# Side-chain preferences at a nanobody interface with cytochrome c oxidase assembly factor 6 homolog

The target is the cytochrome c oxidase assembly factor 6 homolog of *Mercenaria mercenaria*: MQKSEEAQVSTMSAPPNKQERQKCYVARDAHFKCLEEHNDDIYKCTATLAEFEKNCPKMWVKHFERTRERLLLDKLRQQGRAASNS

The starting binder is a 118-residue nanobody (VHH): QVQLVESGGGLVQPGGSLRLSCVDSRSDEWPSIYNWYRQAPGKERELVAALVSFYRRFYADSVKGRFTISRDNAKNTVYLQMRDLKPEDTAVYYCNLYHEDRYSRTPWGQGTQVTVSS

Modelled complex:
Amino acid sequence: MQKSEEAQVSTMSAPPNKQERQKCYVARDAHFKCLEEHNDDIYKCTATLAEFEKNCPKMWVKHFERTRERLLLDKLRQQGRAASNS
Amino acid sequence: QVQLVESGGGLVQPGGSLRLSCVDSRSDEWPSIYNWYRQAPGKERELVAALVSFYRRFYADSVKGRFTISRDNAKNTVYLQMRDLKPEDTAVYYCNLYHEDRYSRTPWGQGTQVTVSS
Repeated sequence: MQKSEEAQVSTMSAPPNKQERQKCYVARDAHFKCLEEHNDDIYKCTATLAEFEKNCPKMWVKHFERTRERLLLDKLRQQGRAASNS
Repeated sequence: QVQLVESGGGLVQPGGSLRLSCVDSRSDEWPSIYNWYRQAPGKERELVAALVSFYRRFYADSVKGRFTISRDNAKNTVYLQMRDLKPEDTAVYYCNLYHEDRYSRTPWGQGTQVTVSS
């Protein structure tokens, strides 16, 4: 029973529930797809950015953007290594 | 097809500065991701800087604070401003454009030689 009291004591925002998470992931994936299709030109993706920021907690948006950037940089590093091994 | 041409390299003393240029002579499109790489003899070609988006720039730790990537949209030119150059910065420098939507990059150019020696 302590879990419900601890949740009530928390005055901070609660984690998204399953339905909220699904809406967030759909909006995230749509936004990242738009960026991919437009070579990261964010000005062509303002509508999907708005939906992404609307449907996801702000910390999650920052986390997903940083993770995507890291994966992109890893890809670019692999391309440099591939040029070296040719 | 995009054709990138690197220039601005040369011989410079330690502590000196150079500005490298990368001109896209075959494209009027706004590219998303311009990249600078360098390769010293016997070493892998390493990513030095990337203009990931309008607001995001990446720099390798070895050049952070000394190198700056920028773009002049009017000239279709990307720059790598290099300051406080060191002998370990000696390499051939390459510019590249990555097309995320096609998971492909532009062909490598000839590069531009930077030599830092006293």

The site has two parts. A helical stretch of the target, from Arg68 to Ser84, presents the hydrophobic Leu72, Leu73 and Leu76 to the binder's framework and complementarity-determining regions (CDRs). Beside it, an acidic target segment containing Glu36, Glu37, Asn39 and Asp40 runs from a helix into a loop and meets CDR3. Residues are numbered sequentially along each chain, not by an antibody scheme.

All structures and binding effects described here are computed, not measured. Each candidate is made from the running best and compared with it.

## 1. Glu100Asp

Glu100Asp, in CDR3, is computed to be unfavorable. The original glutamate forms a salt bridge with target Arg68 and a backbone hydrogen bond to Asn39, but lies near the like charge of Asp40. The candidate has no reliable pose; aspartate plausibly keeps the repulsion while losing reach. The starting design remains the running best.

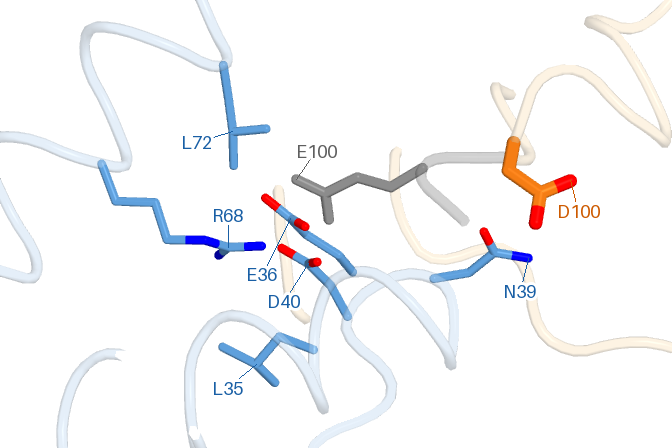
Glu100Asp, with the old side chain in gray, the new one in orange, and target residues including Glu36, Asn39, Asp40 and Arg68 in blue. The close-ups each come from a single predicted structure, whose polar contacts are dashed; the discussion ignores those that don't recur across predictions.

## 2. Arg105Lys

The CDR3 mutation Arg105Lys is computed to be neutral and is not kept. Arginine rests against target Gln79, whereas lysine finds no stable partner. Binder Tyr98 also loses contact with target Gln79, and binder Tyr103 its hydrogen bond to target Glu36, suggesting that these interactions contribute little here.

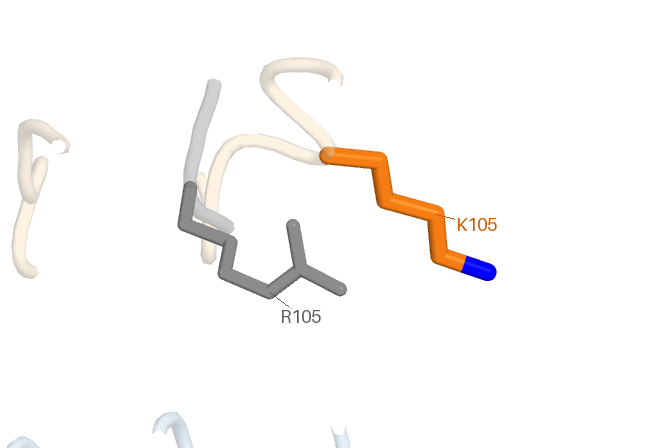
Arg105Lys, with the old binder superposed on the new pose and no target residue near enough to draw.

## 3. Tyr98Asp

With Tyr98Asp in CDR3, the modelled interface deteriorates sharply, and the mutation is discarded. Tyrosine lies across target Leu72, Lys75, Leu76 and Gln79, while the aspartate candidate cannot be placed with confidence. A short, charged side chain is probably a poor cover for this largely nonpolar surface.

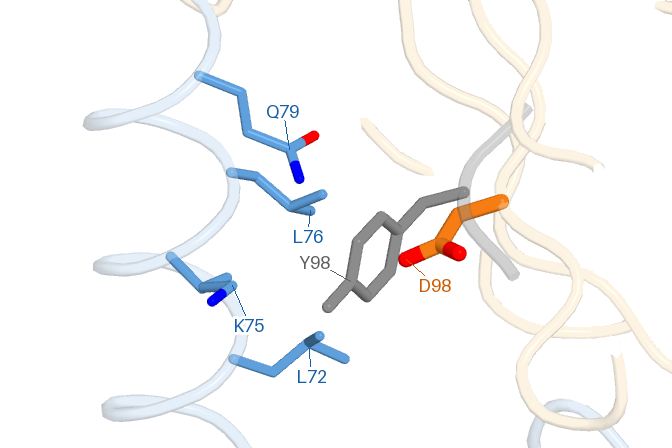
Tyr98Asp superposed on the earlier pose, with target Leu72, Lys75, Leu76 and Gln79.

## 4. Ser32Asp

The CDR1 candidate Ser32Asp is expected to be a much weaker binder, so serine stays. Serine only grazes target Asn39, and aspartate yields no dependable pose. A likely cause is the added negative charge near target Glu36, Asp40 and Asp41.

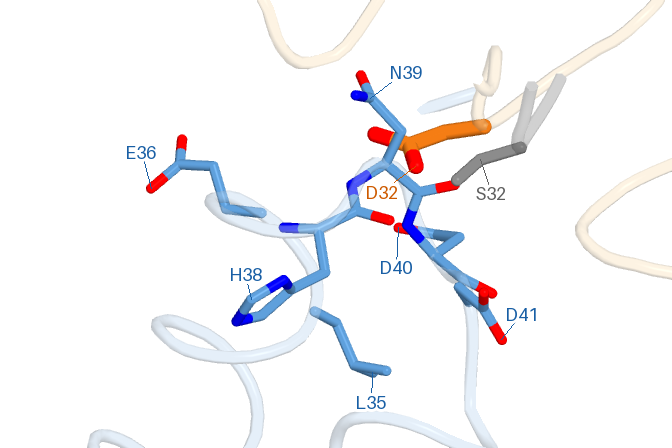
Ser32Asp superposed on the earlier pose, near target Glu36, Asn39, Asp40 and Asp41.

## 5. Ile33Ser

Ile33Ser, in CDR1, is computed to be favorable and gives a new running best. Isoleucine packs against target Leu72, whereas serine merely brushes Leu76. The gains appear elsewhere: binder Ser32 and the backbone of binder Trp30 now hydrogen-bond to target Asn39, and binder Val52 meets target Leu72. The smaller residue may let its neighbors settle closer to the target.

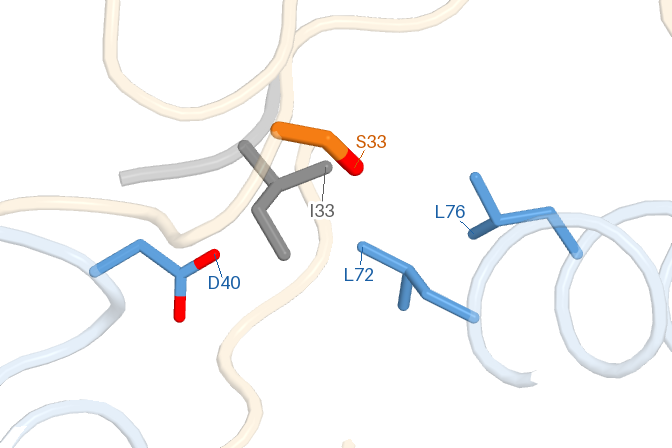
Ile33Ser with target Asp40, Leu72 and Leu76.

## 6. Trp30Ser

When Trp30Ser is added in CDR1, the modelled interface improves. Serine gives up the tryptophan's contact with target Asp41 but keeps the backbone hydrogen bond to Asn39, and binder Tyr103 gains packing against target Glu36. A small polar residue may suit this acidic loop better than a bulky indole. The running best is now Trp30Ser/Ile33Ser.

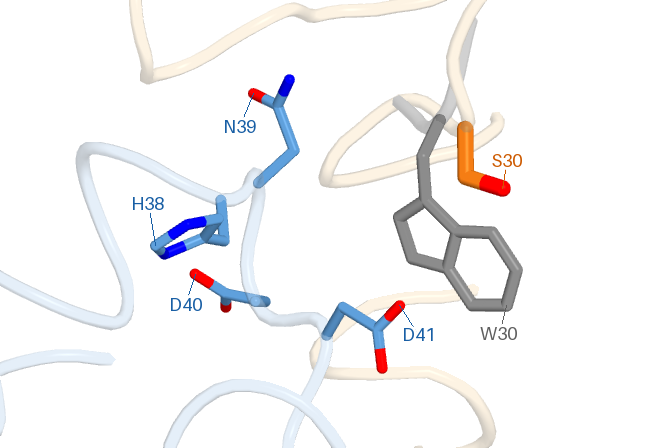
Trp30Ser with target His38, Asn39, Asp40 and Asp41.

## 7. Ser53Gly

Ser53Gly, in CDR2, leaves the modelled interface about as good as before and is not adopted. Both residues make only marginal contact with target Asp40, so the hydroxyl appears dispensable in this background. Binder Phe58 exchanges contact with target Arg77 for contact with Glu69.

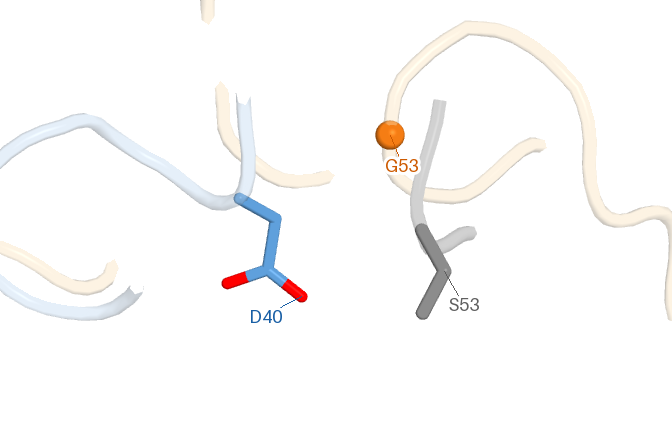
Ser53Gly beside target Asp40.

## 8. Phe58Asp

The CDR2 mutation Phe58Asp is computed to be strongly unfavorable and is dropped. Phenylalanine sits against target Leu73 and Arg77; with aspartate, no trustworthy pose emerges. Lost hydrophobic packing, perhaps with repulsion from target Glu69, presumably outweighs any attraction to Arg77.

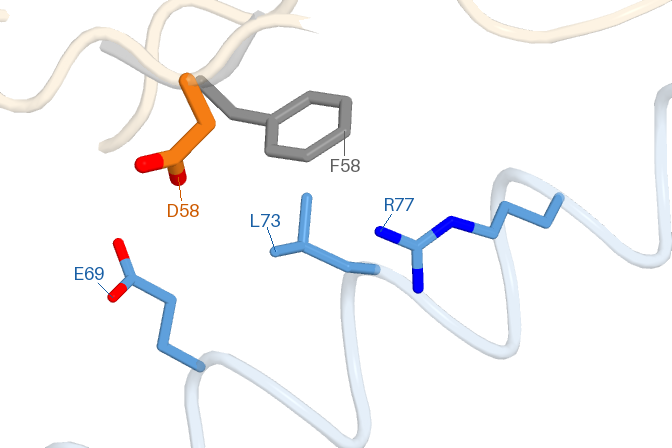
Phe58Asp superposed on the earlier pose, with target Glu69, Leu73 and Arg77.

## 9. Phe54Trp

With Phe54Trp in CDR2, the candidate is expected to bind about as well as the running best, which stands. Phenylalanine touches target Asp41 and Tyr43 in the starting design but has no persistent contact in the running best. The larger tryptophan reaches target Tyr43, without evident benefit.

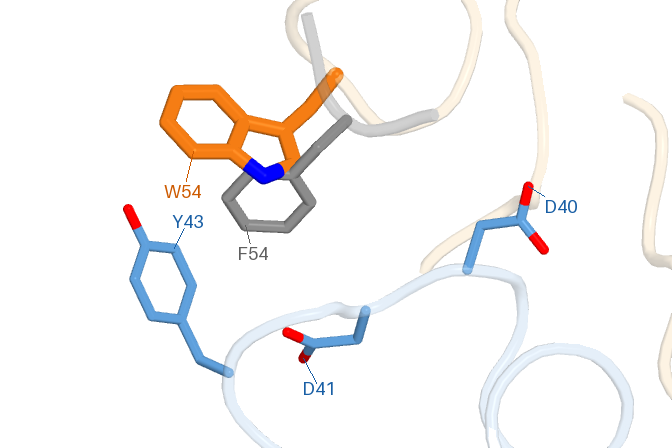
Phe54Trp with target Asp40, Asp41 and Tyr43.

## 10. Phe54Asn

Phe54Asn is computed to be neutral and is not carried forward. Neither the aromatic ring nor the small amide engages the target steadily, which may explain why so marked a change in chemistry matters so little.

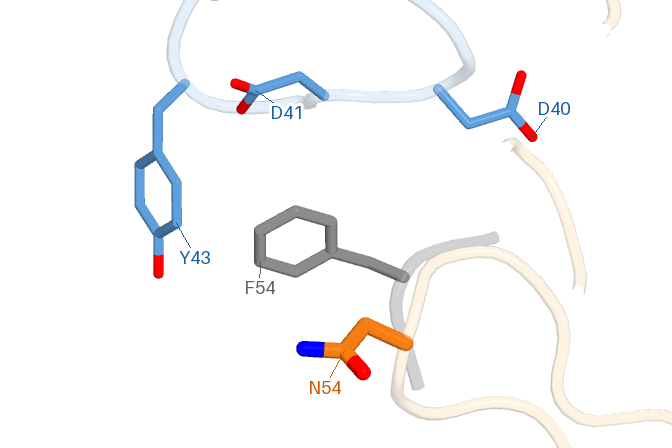
Phe54Asn with target Asp40, Asp41 and Tyr43.

## 11. Val52Asn

Val52Asn, in CDR2, makes the modelled interface deteriorate severely, and valine is retained. Valine covers target Leu72, a contact acquired with Ile33Ser. The asparagine candidate has no well-defined pose, but burying a polar amide against leucine would probably be costly.

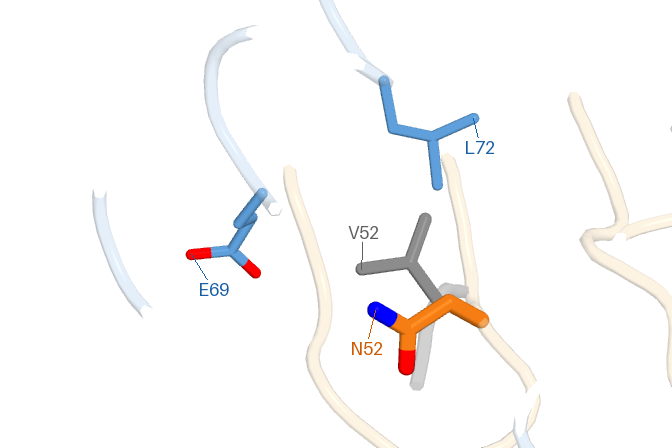
Val52Asn superposed on the earlier pose, with target Glu69 and Leu72.

## 12. Tyr98Arg

The CDR3 candidate Tyr98Arg is expected to be a weaker binder and is set aside. Tyrosine here contacts target Leu72, Leu76 and Gln79; arginine keeps Leu76 but lies against the like-charged Lys75. Binder Asp101 and Tyr103 also lose hydrogen bonds to target Glu36, and Asp101 leaves target Glu37. Arginine's long aliphatic stem may replace part of the ring's packing, as aspartate cannot, at the price of repulsion.

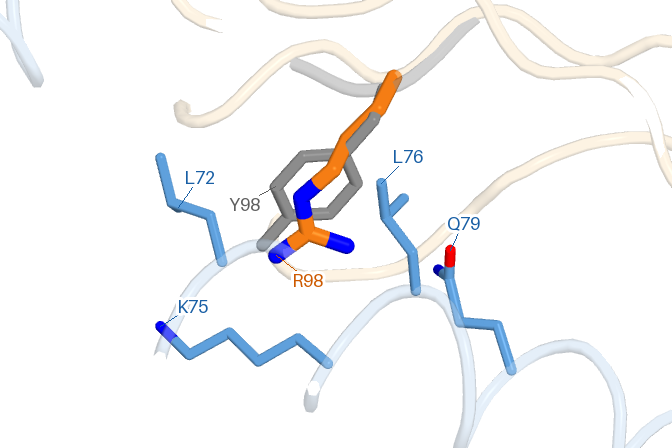
Tyr98Arg with target Leu72, Lys75, Leu76 and Gln79.

## 13. Tyr103Ile

Tyr103Ile, in CDR3, is computed to be unfavorable, leaving the running best unchanged. Tyrosine both packs against and hydrogen-bonds to target Glu36, while isoleucine makes no lasting contact. Binder Glu100 switches its salt bridge from target Lys75 to Arg68 and approaches the like charge of Asp40. Binder Phe58 and Asp101 lose packing against target Arg77 and Asn39, respectively. The tyrosine may therefore help to position CDR3.

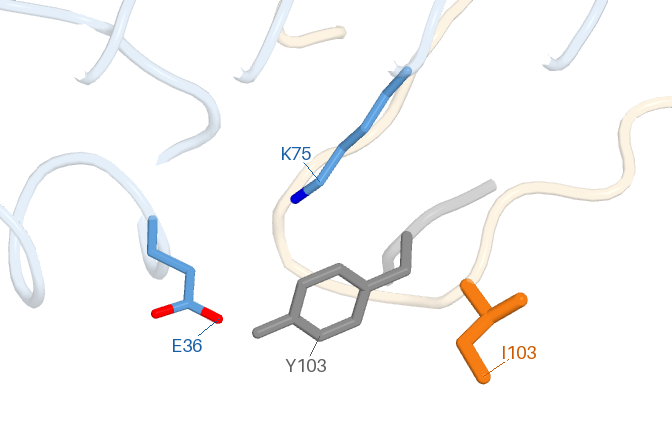
Tyr103Ile with target Glu36 and Lys75.

## 14. Phe54Tyr

Phe54Tyr, in CDR2, makes no appreciable difference to predicted binding and is not kept. Neither ring holds a steady target contact. Elsewhere, binder Arg56 gains a salt bridge with target Glu65, while target Glu36 loses its backbone hydrogen bond with binder Asp101 and its packing with binder Tyr103. These shifts may offset one another.

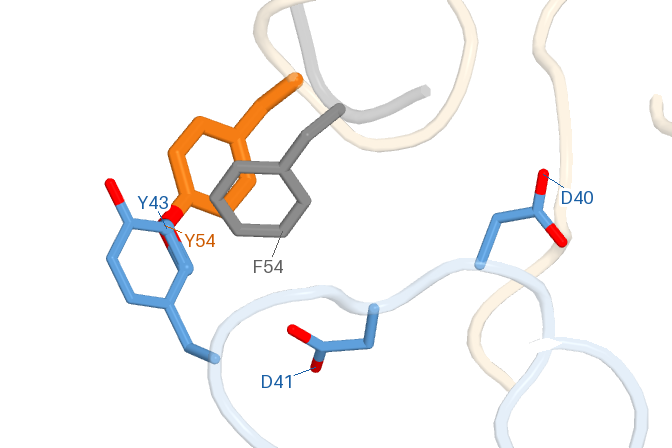
Phe54Tyr with target Asp40, Asp41 and Tyr43.

## 15. Asn35Ile

With Asn35Ile in CDR1, the candidate is expected to be a far weaker binder, so asparagine remains. Asparagine lies against target Leu76, and the isoleucine candidate cannot be positioned reliably. The contacts do not explain this, since leucine would ordinarily welcome a hydrophobic partner; the β-branched shape may fit poorly.

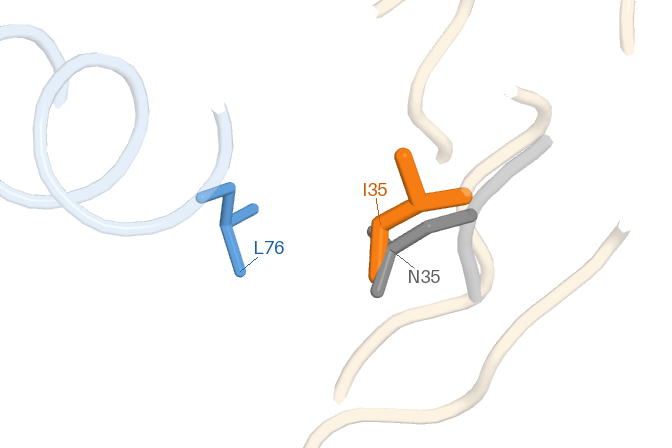
Asn35Ile beside target Leu76.

## 16. Glu100Arg

On introducing Glu100Arg in CDR3, the modelled interface improves greatly. In the preceding design, glutamate pairs with target Lys75 but presses against the like-charged Glu36. Arginine keeps the Glu36 packing and the backbone hydrogen bond to target Asn39, forms a salt bridge with Asp40, and extends along Arg68 and Leu72. Complementing the acidic segment apparently outweighs both the lost Lys75 pairing and the nearby positive charge of Arg68. The mutation joins the running best.

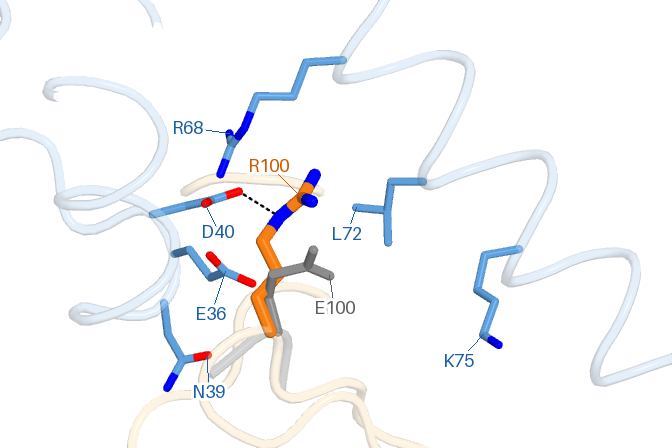
Glu100Arg with target Glu36, Asn39, Asp40, Arg68, Leu72 and Lys75.

## 17. Tyr98Ile

Tyr98Ile, in CDR3, is computed to be highly unfavorable and is not retained. Where tyrosine spans target Leu72, Lys75, Leu76 and Gln79, isoleucine scarcely reaches Leu76. Binder Tyr103 gains contact with target Lys75, but binder Ser32 loses its hydrogen bond to target Asn39, binder Val52 its packing against target Glu69, and binder Arg100 its salt bridge with target Asp40. Hydrophobicity alone seems insufficient without the ring's reach and breadth.

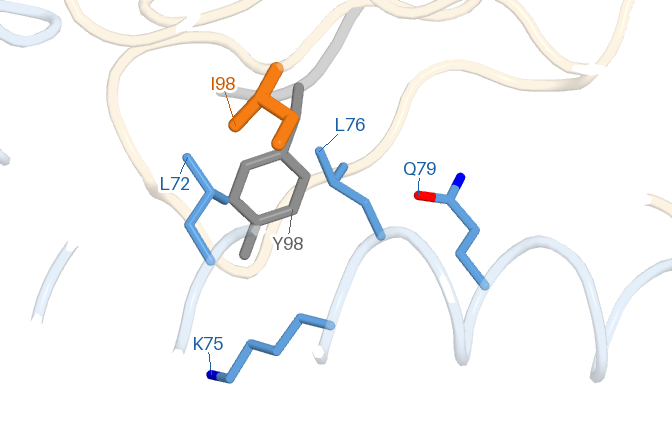
Tyr98Ile with target Leu72, Lys75, Leu76 and Gln79.

## The resulting design and what the target favors

The best design overall is Trp30Ser/Ile33Ser/Glu100Arg, which has a confidently modelled interface and is expected to be a much stronger binder than the starting nanobody.

Its sequence is: QVQLVESGGGLVQPGGSLRLSCVDSRSDESPSSYNWYRQAPGKERELVAALVSFYRRFYADSVKGRFTISRDNAKNTVYLQMRDLKPEDTAVYYCNLYHRDRYSRTPWGQGTQVTVSS

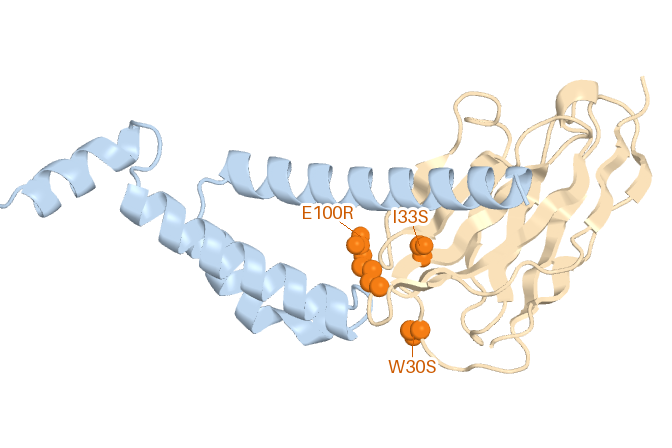
The final complex, with the target in pale blue, the binder in pale orange, and the side chains changed by Trp30Ser/Ile33Ser/Glu100Arg as orange spheres.

Against the target's leucine-rich helix, the predictions favor a broad aromatic side chain at binder position 98, nonpolar packing from Val52 and Phe58, and asparagine over isoleucine at 35. Binder framework residues Tyr37, Glu44, Arg45, Leu47 and Trp108 extend the interface along this helix, and binder Arg56 pairs with target Glu69, although no mutation tests their contributions.

At the acidic segment, the predictions favor a long, positive side chain at binder position 100, where arginine gives the largest gain. They also favor small polar serines at 30, 32 and 33, a combination that accompanies CDR1 hydrogen bonds to target Asn39, and a tyrosine at 103 that can reach target Glu36. Binder positions 53, 54 and 105 tolerate the substitutions examined but gain nothing from them.

The changes that the predictions disfavor are aspartate at binder positions 32 and 100, charged or polar replacements for the packing residues at 52, 58 and 98, and isoleucine at 35, 98 or 103. Even beside the target's hydrophobic patch, side-chain shape appears to matter along with nonpolar character.